Scientist: The target is the HTH-type transcriptional regulator BetI: MTSKANTPRPPKQPDQVKKRLFRSATTLLSTGQPVSIGAIAGAAGVSKGAVQHHFGTKEQLLAALFDLYMDEFNEALALEDTSAPPALRYARMSLNATSYEDTEGWRAMVVATVIDRGLAARWSERAESERALDQPPAANALLVRLAADGLWLSDLLSTYKVDKKQREELDVLMQGLLRNP

The starting minibinder is: SQTANALRLAEFSLKQAEDAMEKIRKAAAEKGLSGSDRAYLKALYAYNKRRAGELEDIIDELEEKLEEEEEEEQ

Structure prediction before any mutation:
């Protein structure tokens, strides 16, 4: 007996229907299409009832999608460099620009905060929790985070060309600002 | 000095935020934008305005600190 009957249950995996629904919602948000239970269901090839069964309301689906993106970001953040100060690890997510080039997903989340005020508050709470991890000097840590956000926005908006050499120089400068006295 | 380095970074970041807001404002004024594009630009503008305000406060504090450090070196 060497069939699937003797195979351990696979590790817990997200529901494949849930993945399709998240993908559909992301695409609708990022492309400016209406975001409704019906639109999400149609784009995913399932019934409205299936969407409601898995998530309930549109607001609950968007909150779950937001949490998915935030959890993935936090997992990647935890892998950057555990010896670096939290603000520097955050900044390196933007400075390196390799693991977080999912501009469609982040654009979708930005748009979602405009149409759902609860998500805007949820995002702010997560950002405040991240800032609470910073060590003195708190002002320097905040500055590093604000500058890192500027890099991310510059890439998305094409407002500044910050090339690899400049990113390396910024990393060195930020390390200096966060070094304990 | 580290205060001077912090001030340079803060001033650069403020300039970047101001340039981003201006570019966003111009883009939001263009005809034919989708609702998603307009919402996206509106959210980015609001964030950059908050970020600029925070940077202005940081710059004021750093300028005061740098002035104090220069007086102590005399």
């Amino acid at each position: 007996m060497t069939s699937k009957a003797n195979t351990p249950r696979p590790p817990k995996q997200p529901d494949q229907v849930k993945k399709r629904l998240f993908r559909s919602a992301t695409t609708l948000l990022s492309t400016g299409q209406p975001v409704s239970i019906g639109a999400i269901a149609g784009a995913a090839g399932v019934s409205k009832g299936a969407v409601q069964h898995h998530f309930g309301t549109k607001e609950q689906l968007l909150a779950a999608l937001f949490d998915l993106y935030m959890d993935e970001f936090n997992e990647a953040l935890a892998l950057e460099d555990t010896s670096a100060p939290p603000a520097l690890r955050y900044a390196r997510m933007s400075l390196n620009a390799t693991s977080y080039e999912d501009t469609e997903g982040w654009r979708a989340m930005v748009v979602a905060t405009v149409i759902d005020r609860g998500l805007a508050a949820r995002w702010s709470e997560r950002a405040e929790s991240e800032r609470a991890l910073d060590q003195p000097p708190a002002a320097n840590a905040l500055l590093v985070r604000l500058a890192a956000d500027g890099l991310w926005l510059s890439d998305l908006l094409s407002t500044y060309k910050v090339d690899k050499k400049q990113r390396e120089e910024l990393d060195v400068l930020m390390q200096g600002l966060l070094r304990n006295p | 000095s580290q205060t001077a380095n912090a001030l340079r970074l803060a001033e650069f970041s403020l300039k970047q935020a101001e340039d981003a807001m201006e570019k966003i404002r111009k883009a939001a004024a263009e005809k034919g934008l989708s609702g998603s594009d307009r919402a996206y630009l509106k959210a980015l503008y609001a964030y950059n305005k908050r970020r600029a305000g925070e940077l202005e406060d940081i710059i004021d504090e750093l300028e005061e600190k740098l002035e104090e450090e220069e007086e102590e070196e005399q």

Where do they meet?

Colleague: Two binder helices cover a largely helical site. The first lies along target Leu143, Ala147 and Tyr160; the second runs from target Arg107 past Val114 to Leu146. All structures and binding outcomes here are computational estimates, not measurements.

Scientist: What does Ser13Thr do, where the first helix rests on target Ala147?

Colleague: It is predicted to be beneficial, giving us the current lead. Threonine keeps that contact, and its extra methyl may fill the space better.

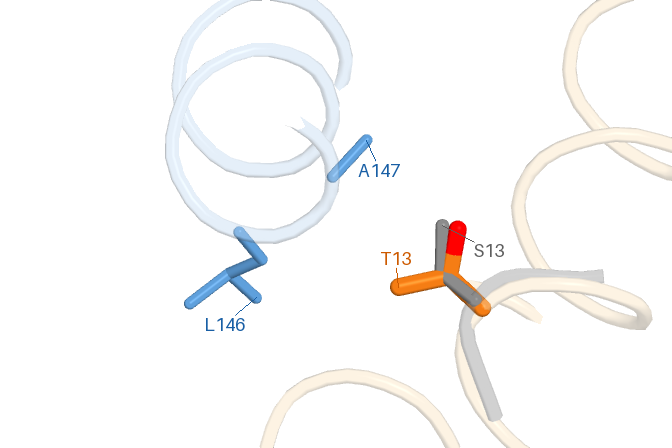
Ser13Thr beside Leu146 and Ala147, with the old side chain gray, the new one orange and target residues blue. The close-ups each come from a single predicted structure, whose polar contacts are dashed; the description keeps to bonds found in a majority of the models.

Scientist: And Glu54Leu? That second-helix glutamate forms a salt bridge with target Arg131.

Colleague: The prediction is neutral, so the current lead stays. Leucine lies against target Leu146, perhaps offsetting the lost bridge with hydrophobic contact.

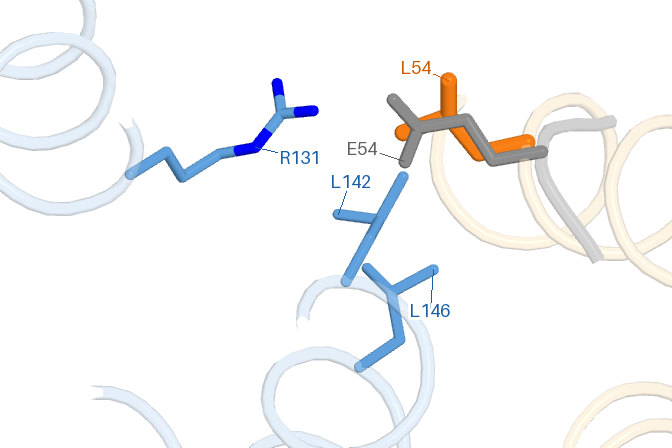
Glu54Leu near target Arg131 and Leu146.

Scientist: Suppose Glu54Gln alters that bridge while Ile58His replaces a contact with target Leu142 and Leu143?

Colleague: The modelled interaction gets weaker. Gln54 only grazes the target, and His58 meets target Ala139 and Leu143. An uncompensated bridge loss or a polar ring among leucines could be responsible.

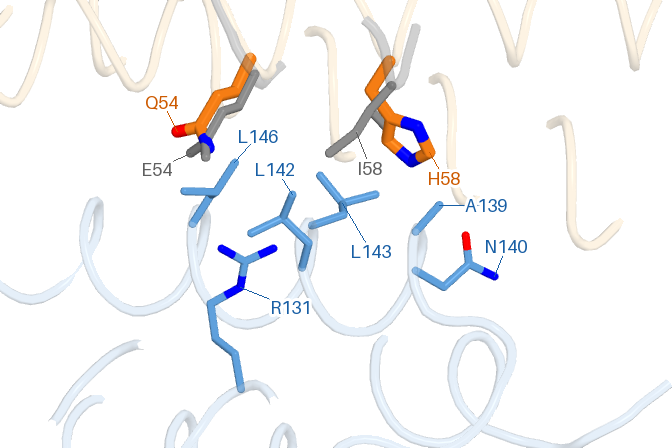
Ile58His and Glu54Gln near target Arg131, Ala139 and Leu143.

Scientist: What about Asp19Arg, Leu44Ile, Tyr47His and Arg51His? The originals touch target Tyr160, Leu156, Asp149 and Leu146 respectively, all but Leu44 making hydrogen bonds.

Colleague: Together they are predicted to destabilize the complex greatly. His51 keeps its bond and Ile44 moves to target Leu157, but Arg19 loses its bond and His47 has no stable partner. Those losses may contribute, though neither is isolated.

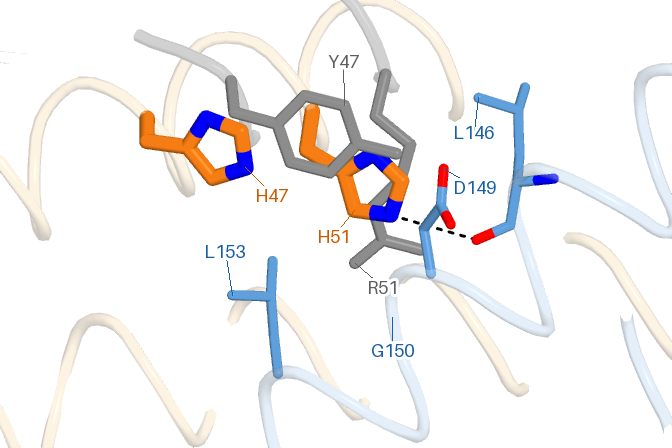
Arg51His and Tyr47His near target Leu146, Asp149 and Leu153.

Scientist: And Arg51Met with Glu54Asn, at the residues bonding to the target's Leu146 backbone and Arg131?

Colleague: That pair is predicted to be strongly deleterious. Met51 touches target Leu146 and Gly150, while Asn54 contributes little contact. Both polar links disappear, apparently without enough in return.

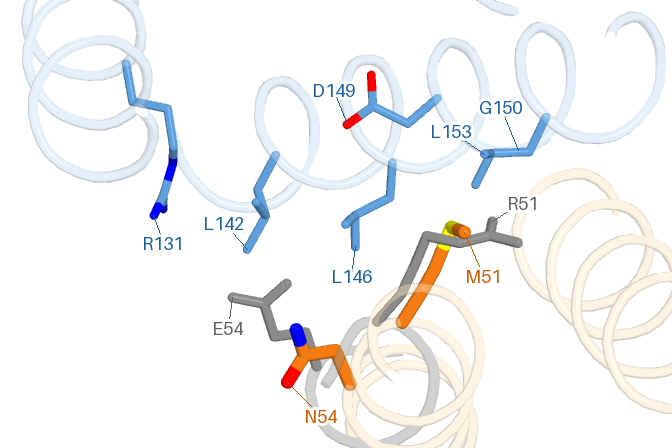
Arg51Met and Glu54Asn near target Arg131, Leu146 and Gly150.

Scientist: On the first helix, Lys15 just brushes target Tyr160. How does Lys15Tyr fare?

Colleague: The modelled interaction gets much weaker. Tyrosine finds no lasting contact, and binder Gln16 loses touch with target Gly150. The contacts don't explain so large a drop.

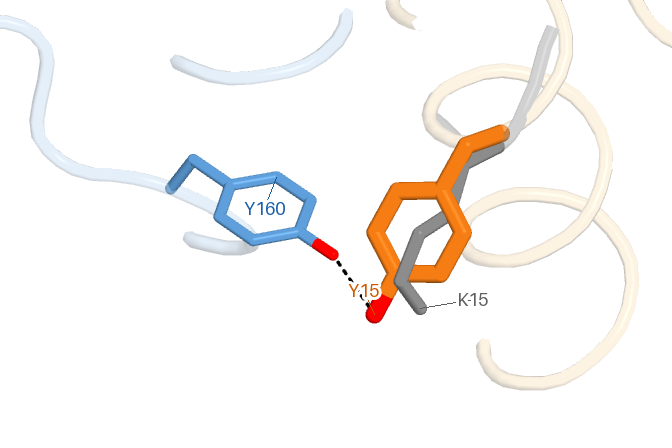
Lys15Tyr near target Tyr160.

Scientist: Take Gln2Trp, Ile24Ala, Ser36Gly and Ala39Gln. The old residues lie against target Gly176, Leu157, Gly32 and Val114 respectively.

Colleague: This variant is predicted to stabilize the complex, and all four edits enter the current lead. Trp2 spans target Gly176, Leu177 and Asn180, Gln39 stays on Val114, and Ala24 and Gly36 make only faint contact. The broad tryptophan ring plausibly helps, but cannot be credited alone.

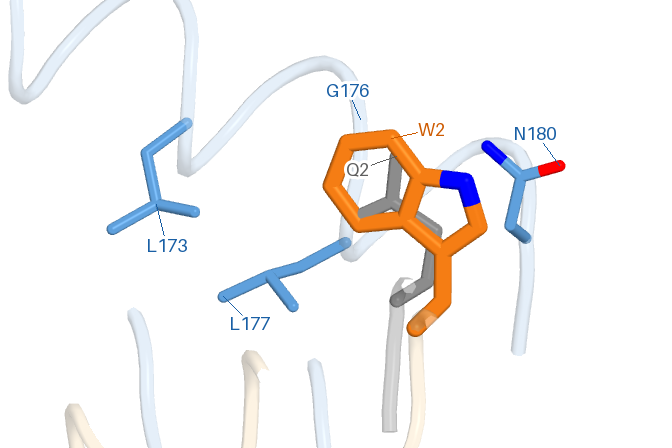
Gln2Trp near target Gly176, Leu177 and Asn180.

Scientist: What of Asn48Tyr with Glu54Gln? Asn48 skims target Leu153 and Leu157; Glu54 meets target Arg131 and Leu146.

Colleague: The prediction is strongly deleterious, and the binder has no reliable placement. Tyrosine may crowd the interface, compounding the loss of glutamate's charge.

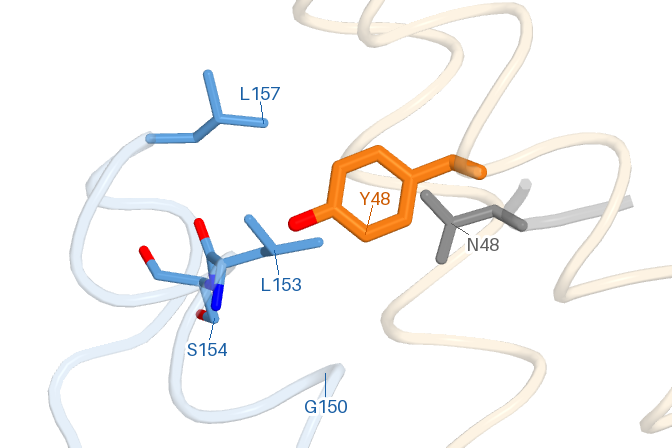
Asn48Tyr near target Leu153 and Leu157.

Scientist: Consider Ala6Leu, Leu9Thr, Arg51Met and Leu62Ser. Ala6 and Leu62 graze target Asn140, Leu9 nestles against target Leu143, Ala147 and Leu173, and Arg51 bonds to target Leu146.

Colleague: They are predicted to destabilize the complex severely, leaving its arrangement uncertain. Shortening Leu9 may cost hydrophobic contact, and Leu6 may lack room.

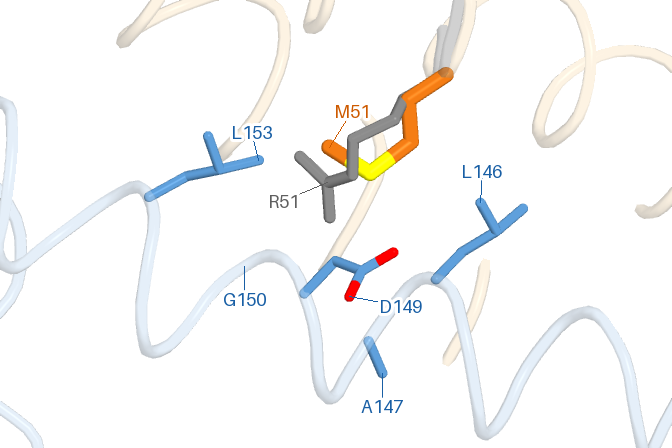
Arg51Met laid onto the earlier design's pose, near target Leu146 and Asp149.

Scientist: How about Trp2Arg, Asn5Asp, Gln16His and Arg51Gln? Trp2 rests on target Leu177, which Asn5 brushes, while Gln16 and Arg51 bond to target Ser154 and Leu146.

Colleague: The modelled interaction becomes far weaker, and the binder shifts. Arg2 reaches target Arg179 and Pro181, Asp5 meets target Leu173 and Leu177, His16 keeps its bond, and Gln51 nearly loses contact. Putting charges beside a hydrophobic patch may be part of the cost.

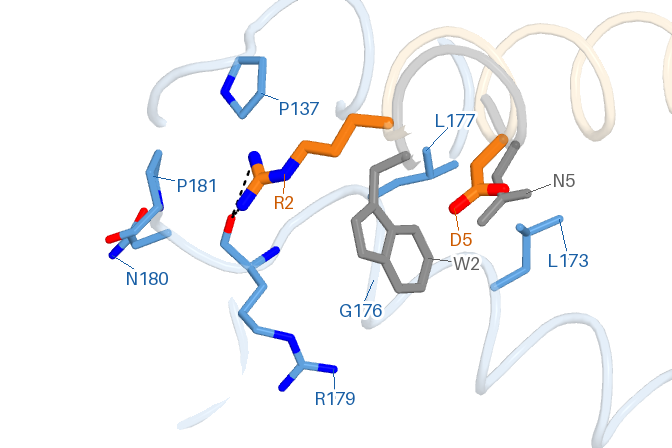
Trp2Arg and Asn5Asp near target Leu173, Leu177 and Arg179.

Scientist: And Ala10Pro, Glu54Lys, Leu55Phe and Glu61Ile? The originals meet target Leu143, Arg131, Leu146 and, faintly, Ala139.

Colleague: This set is predicted to be highly deleterious, with no dependable binding geometry. Proline probably disrupts the first helix, and lysine could repel target Arg131.

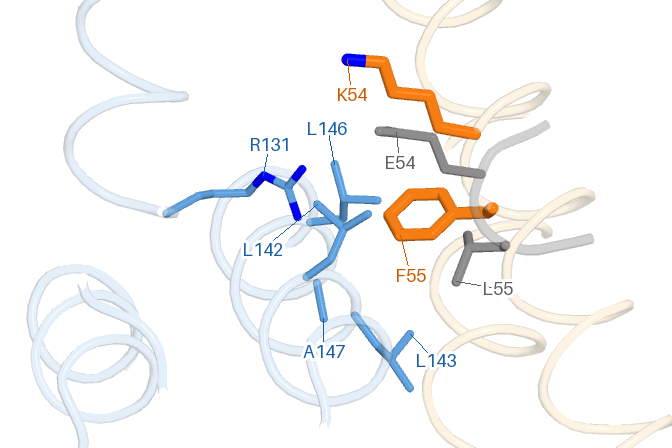
Glu54Lys and Leu55Phe near target Arg131 and Leu146.

Scientist: What happens with Asp37Asn, Leu41Phe, Arg51Lys and Ile58Lys? Asp37 forms a salt bridge with target Arg107, Leu41 grazes target Leu157, and Arg51 and Ile58 touch target Leu146 and Leu142.

Colleague: The complex is predicted to be greatly destabilized, and new contacts cannot be assigned. Removing the bridge and charging hydrophobic position 58 are both plausible causes.

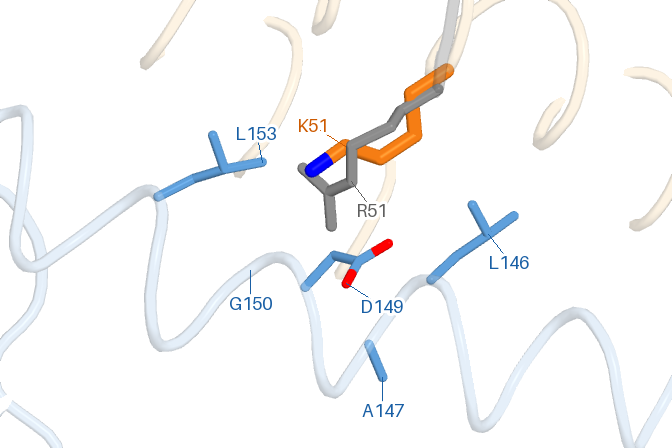
Arg51Lys laid onto the earlier design's pose, near target Leu146 and Leu153.

Scientist: Now Gln16Glu with Arg51Leu? Besides their hydrogen bonds, Gln16 touches target Gly150 and Tyr160, and Arg51 touches target Asp149 and Leu153.

Colleague: The modelled interaction gets stronger, so both join the current lead. Glu16 rests on target Ser154 and Leu51 on target Leu146, without either hydrogen bond. Leucine may suit that hydrophobic neighbour, though the edits aren't separated. Evidently the earlier setbacks involving position 51 did not show that arginine is essential.

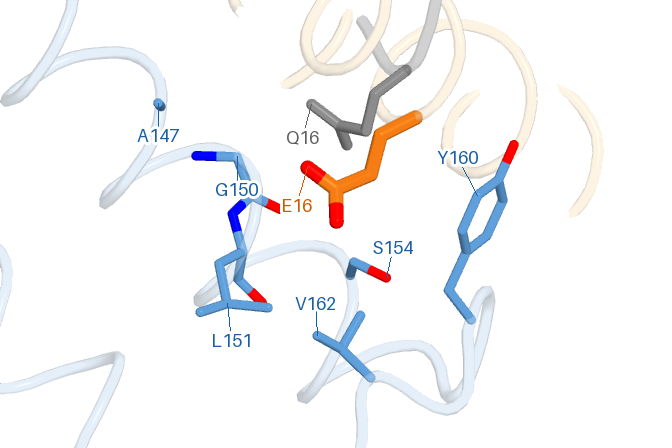
Gln16Glu near target Gly150, Ser154 and Tyr160.

Scientist: What about Ala6Tyr and Ala24Arg? Ala6 lightly touches target Asn140, Leu143 and Leu177, and Ala24 sits against target Leu157.

Colleague: They are predicted to be very deleterious, yielding no trustworthy arrangement. Either large side chain might overfill the space around an alanine.

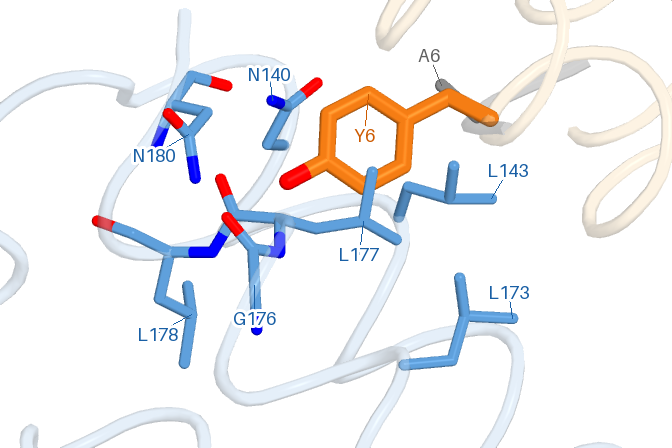
Ala6Tyr laid onto the earlier design's pose, near target Asn140, Leu143 and Leu177.

Scientist: And Ala6Val at that spot, with Phe12Asn, where the ring lies against target Tyr160?

Colleague: The modelled interaction is much weaker, with the binder's placement unresolved. Losing the aromatic contact may hurt. Every enlargement of Ala6 also accompanies a large drop, suggesting limited room, but always alongside other edits.

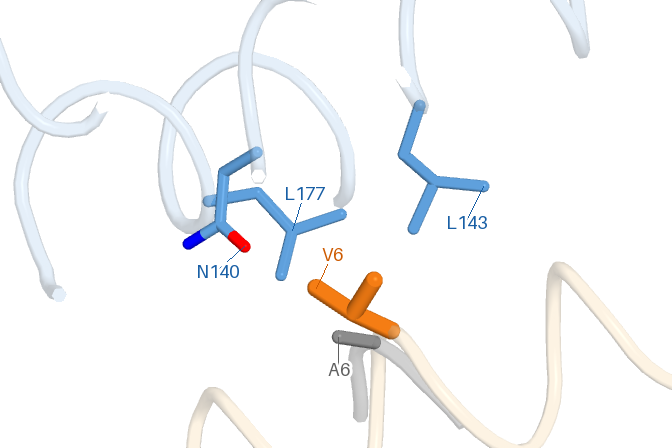
Ala6Val laid onto the earlier design's pose, near target Leu143 and Leu177.

Scientist: How do Tyr40Gln and Leu44Ile fare? Tyr40 bonds to target Asp102 and covers Arg107, Val110 and Val111; Leu44 touches target Leu157.

Colleague: They are predicted to destabilize the complex sharply, and no clear docking emerges. Glutamine probably cannot replace the ring's broad surface, although isoleucine's branching could also matter.

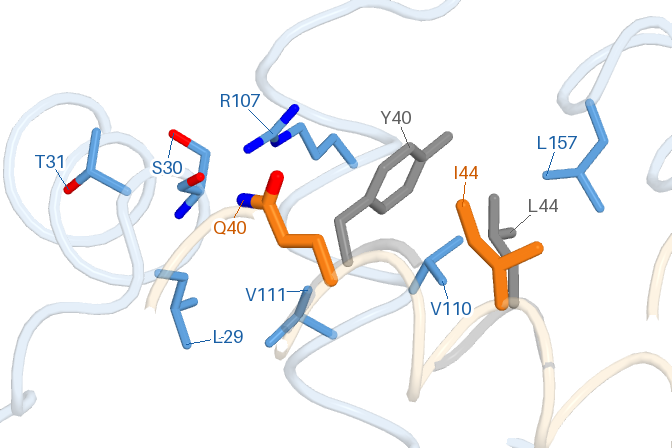
Tyr40Gln and Leu44Ile laid onto the earlier design's pose, near target Arg107, Val110 and Leu157.

Scientist: Then Lys23His with Gly36Gln? Lys23 bonds to the target backbone at Leu157 and Ser158, and Gly36's backbone bonds to target Arg107.

Colleague: The predicted effect is strongly deleterious. His23 touches target Thr159, while Gln36 bonds to target Leu29's backbone and meets target Thr31, Gly32 and Val111. These contacts seemingly cannot repay the lost hydrogen bonds.

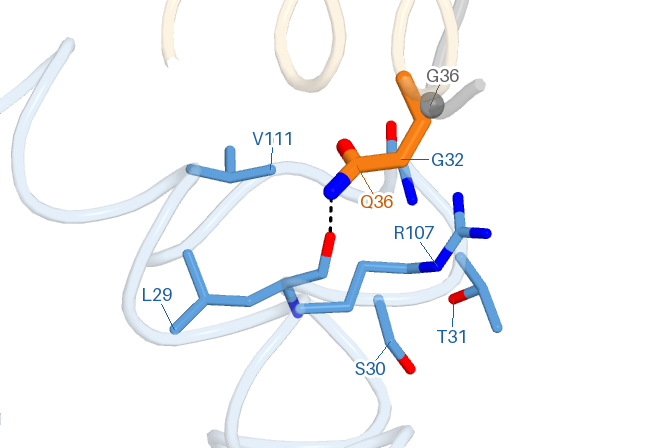
Gly36Gln near target Leu29, Gly32 and Arg107.

Scientist: And Ala24Leu with Leu44Met, both at positions touching target Leu157?

Colleague: The modelled interaction weakens. Both keep that contact, and Met44 adds target Val110, Leu153 and Leu156. However, binder Asp19 and Lys23 lose their bonds to target Tyr160 and Leu157, though Lys23 gains one to Thr159. The added bulk may displace neighbouring contacts.

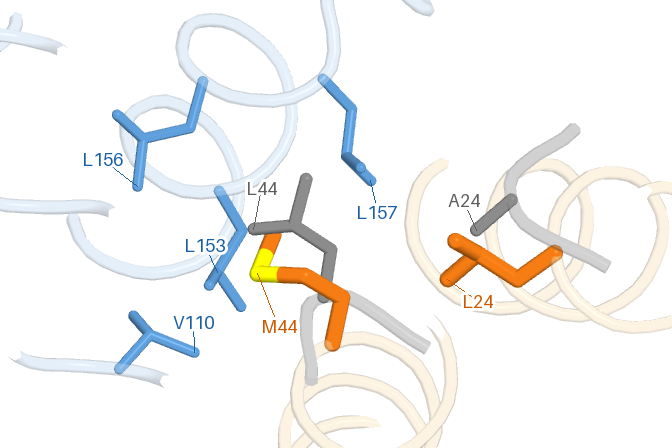
Leu44Met and Ala24Leu near target Val110, Leu153 and Leu157.

Scientist: Which design comes out best overall?

Colleague: The one carrying Ser13Thr, Gln2Trp, Ile24Ala, Ser36Gly, Ala39Gln, Gln16Glu and Arg51Leu, whose modelled interaction is far stronger than the starting design's: SWTANALRLAEFTLKEAEDAMEKARKAAAEKGLSGGDRQYLKALYAYNKRLAGELEDIIDELEEKLEEEEEEEQ

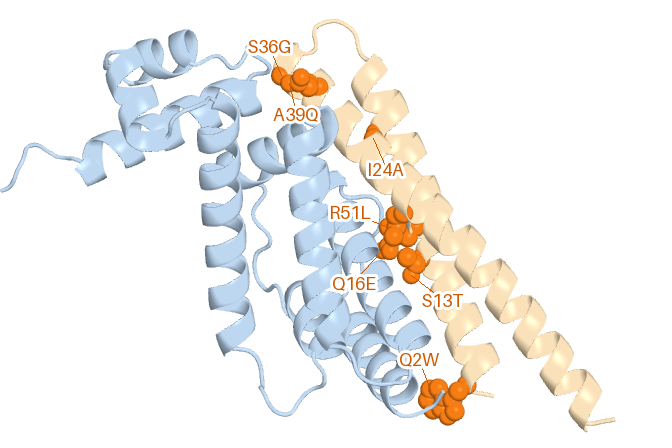
The final complex, with the target pale blue, the binder pale orange and side chains that differ from the start as orange spheres.

Scientist: So what does this target want from a binder?

Colleague: The predictions favor hydrophobic side chains along the target's leucines: binder Trp2 on Leu177, Leu9 on Leu143 and Leu173, Leu51 and Leu55 on Leu146, and Ile58 on Leu142. They favor threonine at 13, and aromatic rings at 12, 40 and 47 against target Tyr160 and the valines around Val110. Binder Asp19, Lys23 and Asp37 supply polar links to target Tyr160, the backbone at Leu157 and Ser158, and Arg107. Position 54 accepts glutamate or leucine.

They also favor keeping binder positions 6, 24 and 36 small, and avoiding tyrosine at 15, proline at 10 and polar replacements at 9, 40 or 58. Only positions 13, 15 and 54 have single-edit evidence; the other preferences are inferred from contacts and combined edits.